The binder covers a surface of an E2 ubiquitin-conjugating enzyme that runs from a helix near the C-terminus, across an acidic loop, and onto a small β-sheet. It is a nanobody, and residues are numbered sequentially along each chain. All structures and outcomes here come from computation, with nothing measured experimentally.

Target sequence: LQSPARFHSWLQEDPPAGVSGAPSENNIMVWNAVIFGPEGTPFEDGTFKLIVEFTEEYPNKPPTVRFVSKMFHPNVYADGSICLDILQNRWSPTYDVSSILTSIQSLLDEPNPNSPANSQAAQLYQENKREYEKRVSAIVEQSWRDS

Starting nanobody: QVQLVESGGGLVQAGGSLRLSCAASGRGLDVFRMGWYRQAPGKQRELVAAISSSGRIAYGDFVKGRFTISRGNAKNTVYLQMNSLSVEDTAVYYCAALLLTRGGSRVVISDNLLYWGQGTQVTVSS

Predicted structure:
């Protein structure tokens, strides 16, 4: 089956709370997605845009996923790409867009300190939570400006 | 469905003040992030102020303490108090509401959860 059929099944189901996604108007292999920052975390109220790009090798290989919104997080690189094992060596063909987005949303609340993509964010997360939260609050507010 | 109606715009001299109001009908505002945006001719729409359902507030960088967003206690109304206005503040001001809660049905992109008012003109004369 072609990748579009798998994408349509997710669109017809009840999506997880706090995430949303849909194919772009001109390319069903490129999706625009949104993750809302989890309530009770420094990312609360954030509206973070992502791009998910599928290839013909999906689902045997993961899609590429990156933040378009500016981000400050230990496991997110400056270009928006994400250091997350299910997008790399722990990928499974059983994962769909919903599970990918919810895993990324969970990562916002539970950074992995052992493989930092942003060393400054990782250091602040471990050693100066107040400054970490201040920096995160600024990118939450920035996410509101990306209309 | 939510409908947003702005009021309070008009002509004001530089240094003056205006208070914009945004009244909502249809659904209560307590589950929305509410915001004010503005657009001057030939420019992109930009955030002026936003207030989340949890009470977090953000302002555009150009505001520099001159404007205050607030939410009416029981009235489905959001306000923007604008002080120390300058010619650069001339624009159409729009109220917007973003629904942050998930629905029980299929959700498309967050843009489908964003409601806009028709806009109110603010003109600041020198």
């Amino acid at each position: 089956l072609q990748s579009p059929a798998r994408f349509h099944s997710w669109l017809q189901e009840d999506p997880p709370a706090g995430v949303s996604g849909a194919p772009s108007e001109n390319n069903i292999m490129v999706w625009n997605a949104v993750i809302f920052g989890p309530e009770g975390t420094p990312f609360e109220d954030g509206t973070f845009k992502l791009i998910v790009e599928f290839t013909e090798e999906y689902p045997n290989k993961p899609p590429t996923v990156r933040f378009v919104s500016k981000m400050f997080h230990p496991n997110v690189y400056a270009d928006g790409s994400i250091c997350l094992d299910i997008l790399q060596n722990r990928w499974s063909p059983t994962y769909d867009v919903s599970s990918i987005l919810t895993s990324i949303q969970s990562l916002l609340d539970e950074p992995n300190p052992n493989s930092p993509a942003n060393s400054q964010a990782a250091q602040l997360y471990q050693e100066n939570k107040r400054e970490y939260e201040k920096r995160v609050s600024a990118i939450v507010e920035q996410s509101w400006r990306d209309s | 469905q939510v409908q947003l109606v702005e009021s309070g715009g008009g002509l004001v001299q530089a240094g003056g003040s205006l208070r914009l109001s945004c009244a909502a009908s249809g659904r209560g505002l307590d589950v929305f992030r509410m915001g004010w945006y503005r657009q001057a001719p030939g420019k992109q729409r930009e955030l002026v102020a936003a207030i989340s359902s949890s009470g977090r507030i953000a302002y555009g960088d150009f505001v520099k303490g001159r404007f205050t967003i607030s939410r009416g206690n029981a009235k489905n109304t959001v306000y923007l108090q604008m002080n120390s206005l300058s010619v650069e503040d001339t624009a159409v001001y729009y109220c917007a509401a973003l629904l942050l809660t998930r629905g029980g049905s299929r959700v498309v992109i967050s843009d489908n959860l964003l409601y806009w008012g028709q806009g109110t003109q603010v003109t600041v004369s020198s």

At the start, the binder's CDR2 lies against target Asp45 in the loop and Trp144 in the helix, CDR1 reaches target Thr47 and Trp144, and CDR3 extends over the sheet. Each candidate is made from and compared with the reference, the best design so far.

## Candidate 1: L114F

If we swap in L114F, does the binder hold the target any differently? Yes, it is predicted to hold on better. Neither leucine nor phenylalanine at this CDR3 position keeps a lasting contact with the target, so the contacts do not explain the gain. L114F enters the reference.

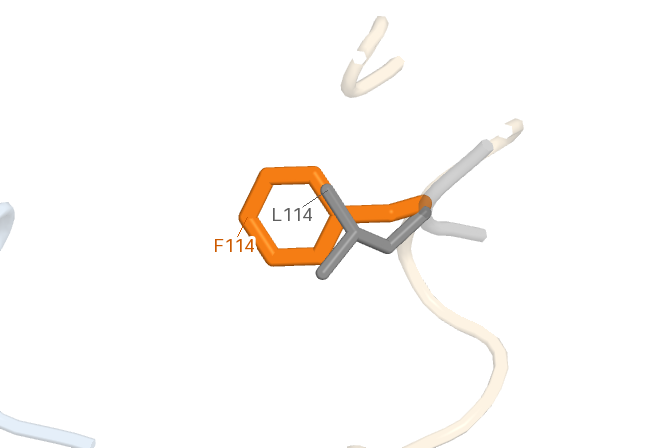
L114F, with the old side chain gray and the new one orange; target residues, blue in the close-ups, are too distant to appear here. Dashes in these pictures mark polar contacts in a single prediction; some don't hold up in repeat predictions, and the text doesn't count them.

## Candidate 2: R33S and I109M

Is there any binding penalty from R33S with I109M? Yes, a large one is predicted, and no reliable bound arrangement emerges. In the reference, CDR1 Arg33 hydrogen-bonds to target Thr47 and rests against Trp144, while CDR3 Ile109 only grazes target Ser20, Gly21 and Ala22. Losing arginine's reach is the likelier cause, though the pair cannot be separated. Neither is kept.

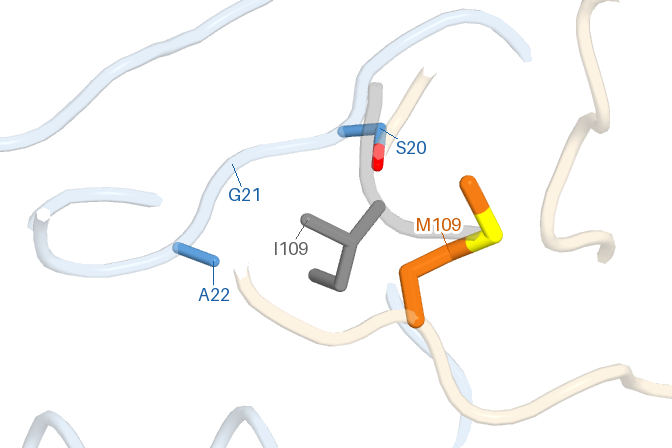
I109M beside target Ser20, Gly21 and Ala22.

## Candidate 3: Y59K and V107Q

Would Y59K with V107Q count as affinity-maturing? No, computed affinity stays flat, although the binder shifts. CDR2 position 59 hydrogen-bonds to target Arg145 through its backbone, which lysine can also do. CDR3 Val107 brushes target Gly18, Ser20 and Phe36, and glutamine brushes only Ser20, so little seems to be at stake. The reference stands.

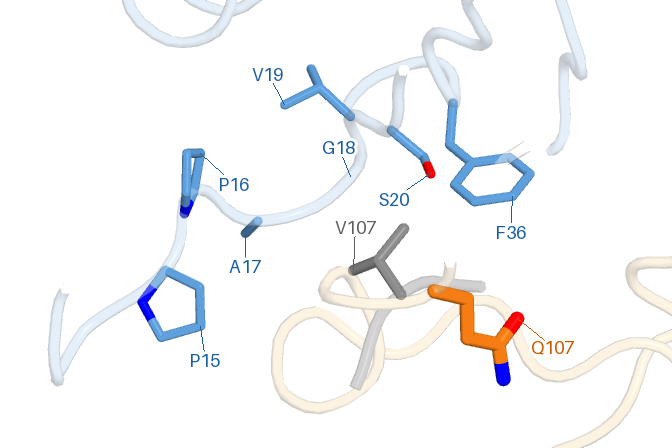
V107Q with target Pro15 through Ser20, and Phe36.

## Candidate 4: R33L and A58R

Would the nanobody bind better or worse after R33L and A58R? Far worse, by prediction, with no dependable placement on the target. Leucine cannot make binder Arg33's hydrogen bond to target Thr47. In CDR2, a long arginine may not fit where Ala58 sits against target Glu141 and Trp144. Either could be responsible, and both are dropped.

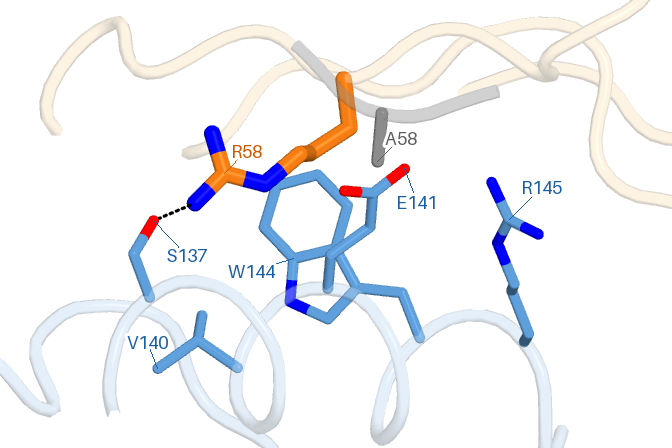
A58R with target Glu141, Trp144 and Arg145.

## Candidate 5: S52N

How would you describe the impact of S52N on binding? Negative, the prediction says. Both serine and asparagine at this CDR2 position hydrogen-bond to target Asp45 and lie against Trp144, but the binder moves, perhaps to accommodate the longer side chain. Binder Tyr37 gains hydrogen bonds to target Ser147 and the Trp144 backbone, while binder Leu47 leaves Trp144. Binder Arg56 trades its salt bridge with target Asp45 for one with Glu141. The reference is unchanged.

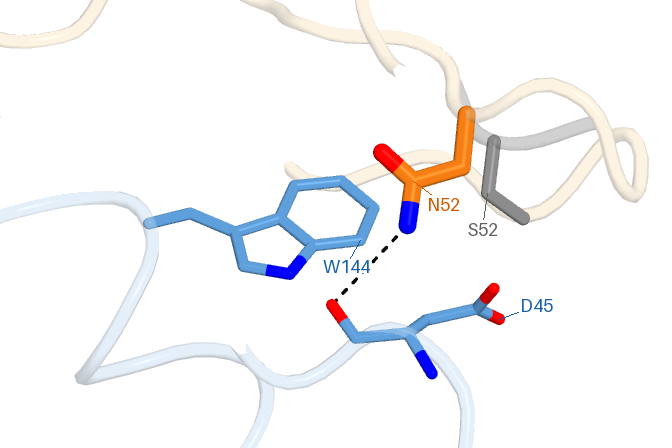
S52N beside target Asp45 and Trp144.

## Candidate 6: R102G

With R102G swapped in, does the binder's hold change? Not really; the modelled hold is much as before. CDR3 Arg102 leans on target Ala17, and glycine gives up that contact, which suggests it contributes little. The reference keeps arginine.

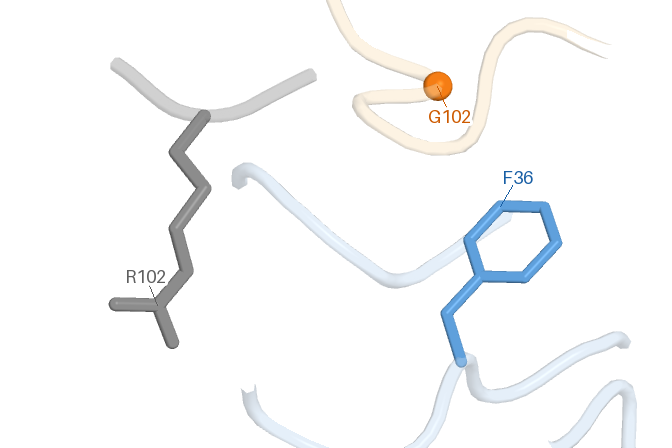
R102G with target Phe36, the old binder laid onto the new pose.

## Candidate 7: A58S

Does A58S carry a binding penalty? Yes, a heavy one is computed. Serine touches target Glu141 and Trp144 as alanine does, but burying a hydroxyl there may cost more in lost hydration than it returns. Elsewhere, binder Arg56 loses its salt bridge to target Asp45 and engages Ser137 more closely, and binder Arg102 meets target Glu39. Alanine stays.

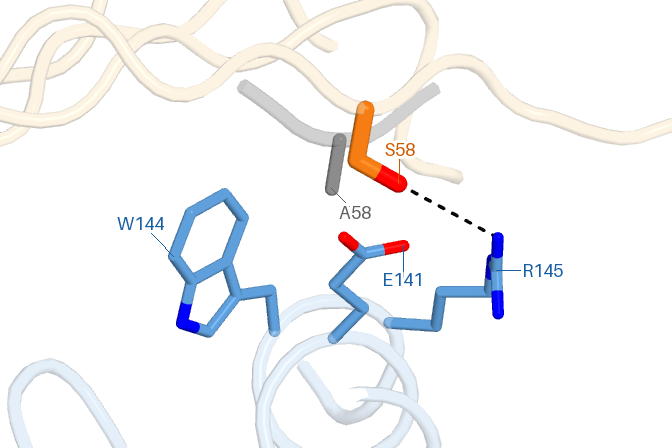
A58S beside target Glu141, Trp144 and Arg145.

## Candidate 8: S52Y and V107F

Do S52Y and V107F mature affinity? No, they are predicted to erode it severely, leaving no trustworthy model of the complex. Binder Ser52 is tucked against target Asp45 and Trp144, where tyrosine probably lacks room. Binder Val107 only skims target Gly18, Ser20 and Phe36, but a bulky ring could interfere there too. Neither is retained.

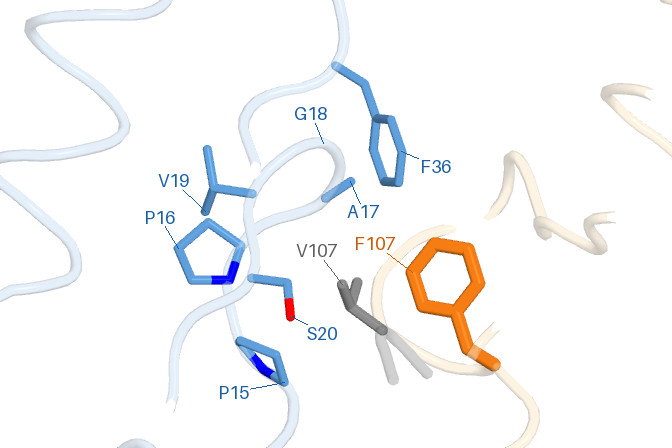
V107F with target Pro15 through Ser20 and Phe36, the variant laid onto the earlier design's pose.

## Candidate 9: R56H

Is binding better or worse after R56H? It is expected to be much worse, and the binder cannot be placed with confidence. CDR2 Arg56 spans the target's loop and helix: it forms a salt bridge with Asp45, hydrogen-bonds to Ser137 and the Glu44 backbone, and lies along Val140 and Trp144. Histidine, shorter and mostly uncharged, presumably cannot do all this. Arginine stays.

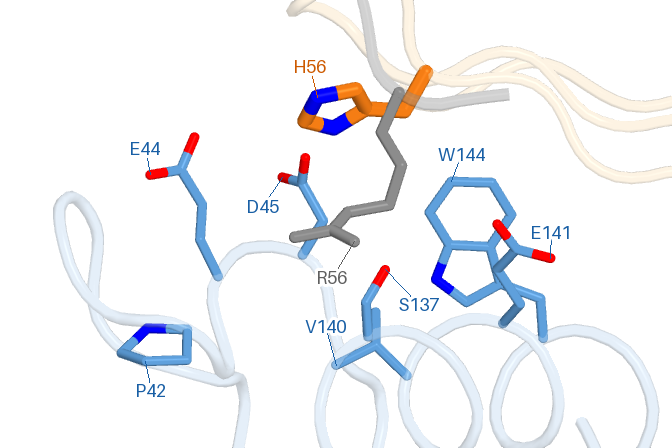
R56H among target Glu44, Asp45, Ser137, Val140 and Trp144.

## Candidate 10: S54R and A58V

What impact do S54R and A58V have on binding? A positive one, by prediction. CDR2 Ser54 hydrogen-bonds to target Asp45, whereas arginine forms salt bridges with Glu39 and Glu44, matching the loop's negative charge. Binder Val58 keeps alanine's contacts with target Glu141 and Trp144 and offers more nonpolar surface. The binder shifts, bringing its Leu98 onto target Phe36 and moving its Arg56 salt bridge from target Asp45 to Glu141. The credit cannot be divided, and both substitutions enter the reference.

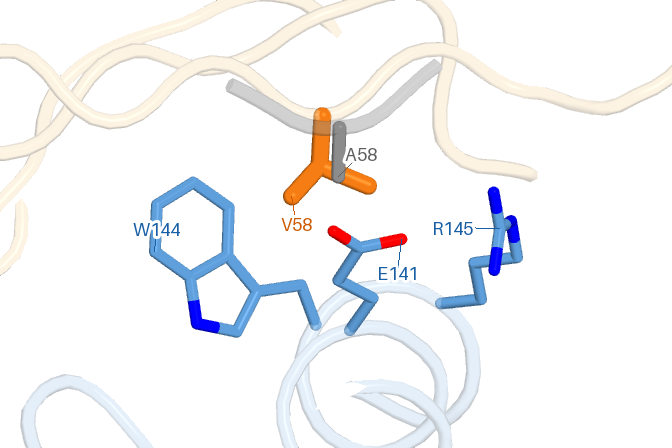
A58V beside target Glu141, Trp144 and Arg145.

## Candidate 11: V58I and G104K

If we introduce V58I and G104K, does the binder hold on differently? Yes, its predicted hold weakens. Isoleucine still meets target Glu141 and Trp144, but binder Leu47 loses contact with Trp144, possibly through crowding. CDR3 Lys104 just reaches target Ala17, where glycine has no stable contact, and may share the blame. Both are set aside.

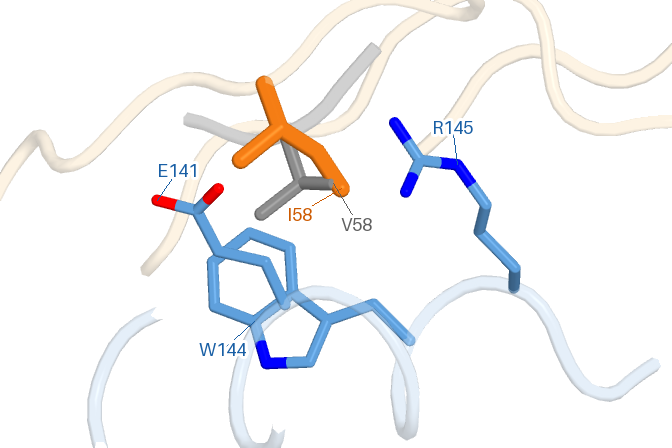
V58I with target Glu141, Trp144 and Arg145.

## Candidate 12: S52N and R106Y

Any binding penalty from S52N with R106Y? None; the computed effect is a bonus. In this reference, binder Ser52 touches only target Trp144, and asparagine adds a hydrogen bond to Asp45. CDR3 Arg106 grazes target Pro15, whereas tyrosine settles against Gly18 and Phe36, an uncharged patch suited to a ring. The binder shifts, and its Arg56 regains the salt bridge to target Asp45. Since S52N alone is unfavorable in candidate 5, either tyrosine supplies the gain or the altered surroundings now suit asparagine. Both are carried forward.

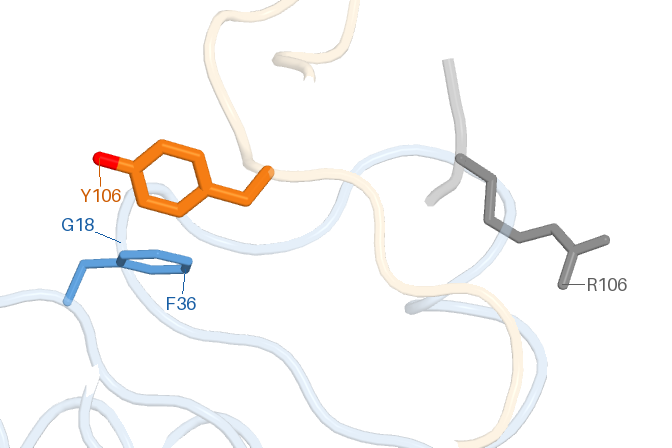
R106Y with target Gly18 and Phe36, the old binder laid onto the new pose.

## Candidate 13: V31I

Would V31I be considered affinity-maturing? No, predicted affinity is about level. Neither side chain at this CDR1 position consistently meets the target. Binder Ser110 gains a hydrogen bond to target Glu25 and binder Phe114 leaves target Ser147, with no evident net effect. Valine stays.

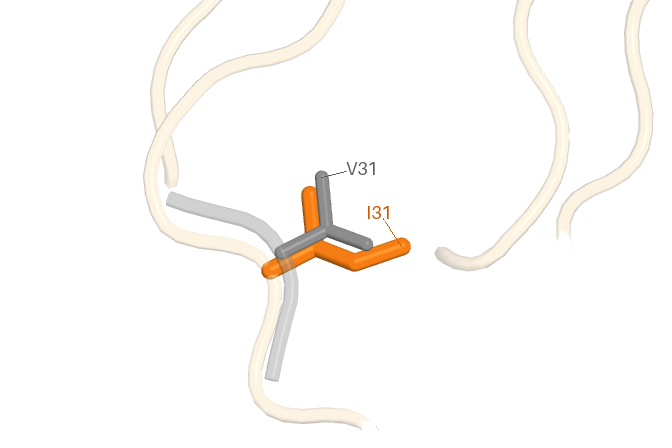
V31I, with no target residue near enough to draw.

## Candidate 14: N52I and S105E

Would the binder do better or worse with N52I and S105E? Modelled binding is far worse. Binder Ile52 touches target Asp45 but loses asparagine's hydrogen bond to it and the contact with Trp144. CDR3 Ser105 hydrogen-bonds to the backbone of target Pro15, whereas glutamate merely brushes Gln12. The binder shifts, and its Leu47 and Ala50 also come off target Trp144. Either lost hydrogen bond could underlie this, and neither substitution is kept.

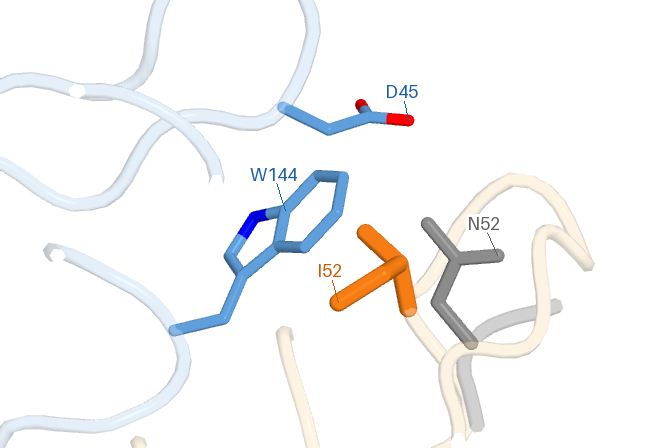
N52I beside target Asp45 and Trp144.

## Candidate 15: R54S and V107I

How do R54S and V107I affect binding? Negatively, according to the prediction. Binder Arg54 forms salt bridges with target Glu44 and Asp45, while serine scarcely reaches Asp45, though binder Arg33 gains a hydrogen bond to that residue's backbone. Binder position 107 has no persistent contact in either form, so the lost charge pairing is the likelier cause. The reference stands.

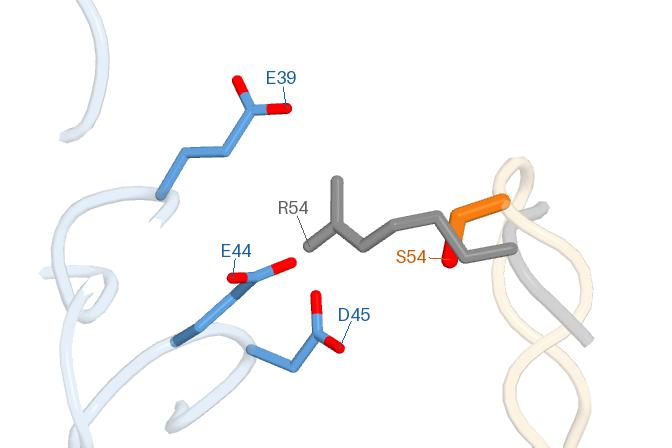
R54S with target Glu39, Glu44 and Asp45.

## Candidate 16: R33K and V108I

Does swapping in R33K and V108I change the binder's hold? Yes, it is expected to loosen. Binder Lys33 keeps arginine's contacts with target Thr47 and Trp144, and CDR3 Ile108 adds target Val34 to valine's contact with Ser20. These local contacts do not explain the decline. Farther off, binder Tyr37 stops resting on target Ser147 and binder Arg56 loses its salt bridge to target Glu141, which may matter more. Both substitutions are dropped.

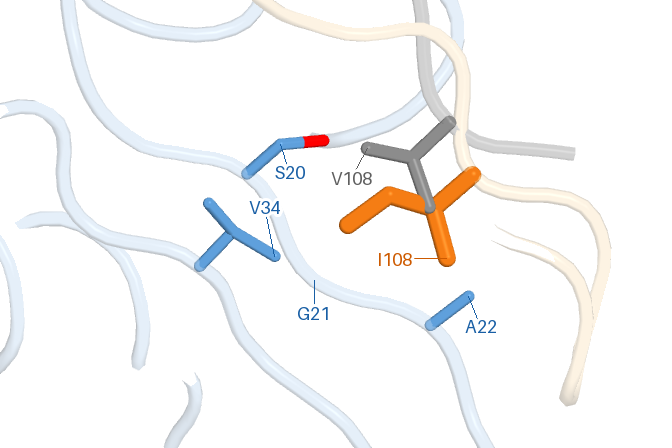
V108I with target Ser20, Gly21, Ala22 and Val34.

## Candidate 17: R33M

Is there a binding penalty for R33M? Yes, a steep one is predicted. Methionine still lies against target Trp144 but cannot replace arginine's hydrogen bond to Thr47. The binder moves, and its Arg56, Val58 and Tyr106 lose contacts with target Ser137, Arg145 and Gly18, respectively. Nonpolar contact alone seems insufficient here, and arginine stays.

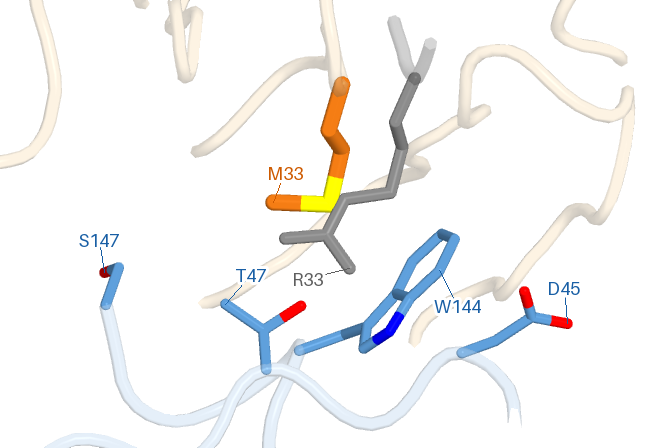
R33M with target Asp45, Thr47, Trp144 and Ser147.

## What the predictions favor

The best design overall is candidate 12, which carries S52N, S54R, A58V, R106Y and L114F. It is predicted to bind far better than the starting nanobody, and its interface is modelled with confidence.

Final nanobody: QVQLVESGGGLVQAGGSLRLSCAASGRGLDVFRMGWYRQAPGKQRELVAAINSRGRIVYGDFVKGRFTISRGNAKNTVYLQMNSLSVEDTAVYYCAALLLTRGGSYVVISDNLFYWGQGTQVTVSS

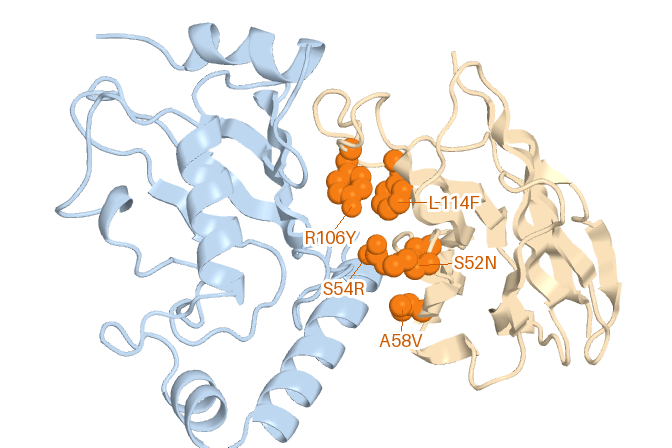
The whole final complex, with the target pale blue, the binder pale orange and the side chains that differ from the start as orange spheres.

The predictions favor a binder that surrounds target Trp144 while offering positive charge and hydrogen bonds to the neighboring acidic loop. Binder Arg33 and Arg56 have the clearest support, since a single substitution at either is very costly. Binder Arg54 appears to help by pairing with target Glu44 and Asp45, while binder Leu47 and Ala50 provide nonpolar cover for the tryptophan.

Binder position 58 favors a small nonpolar side chain, alanine or valine. Position 52 favors a compact hydrogen-bonding one, serine or asparagine depending on the accompanying substitutions. In CDR3, Tyr106 plausibly suits the patch at target Gly18 and Phe36, and Phe114 is favored for reasons that remain unclear.

The predictions argue against replacing binder Arg33 or Arg56 and against a hydroxyl at position 58. Paired substitutions also suggest avoiding anything larger than valine at 58, and bulky or nonpolar residues at 52. The substitutions V31I, R102G and Y59K with V107Q make little predicted difference.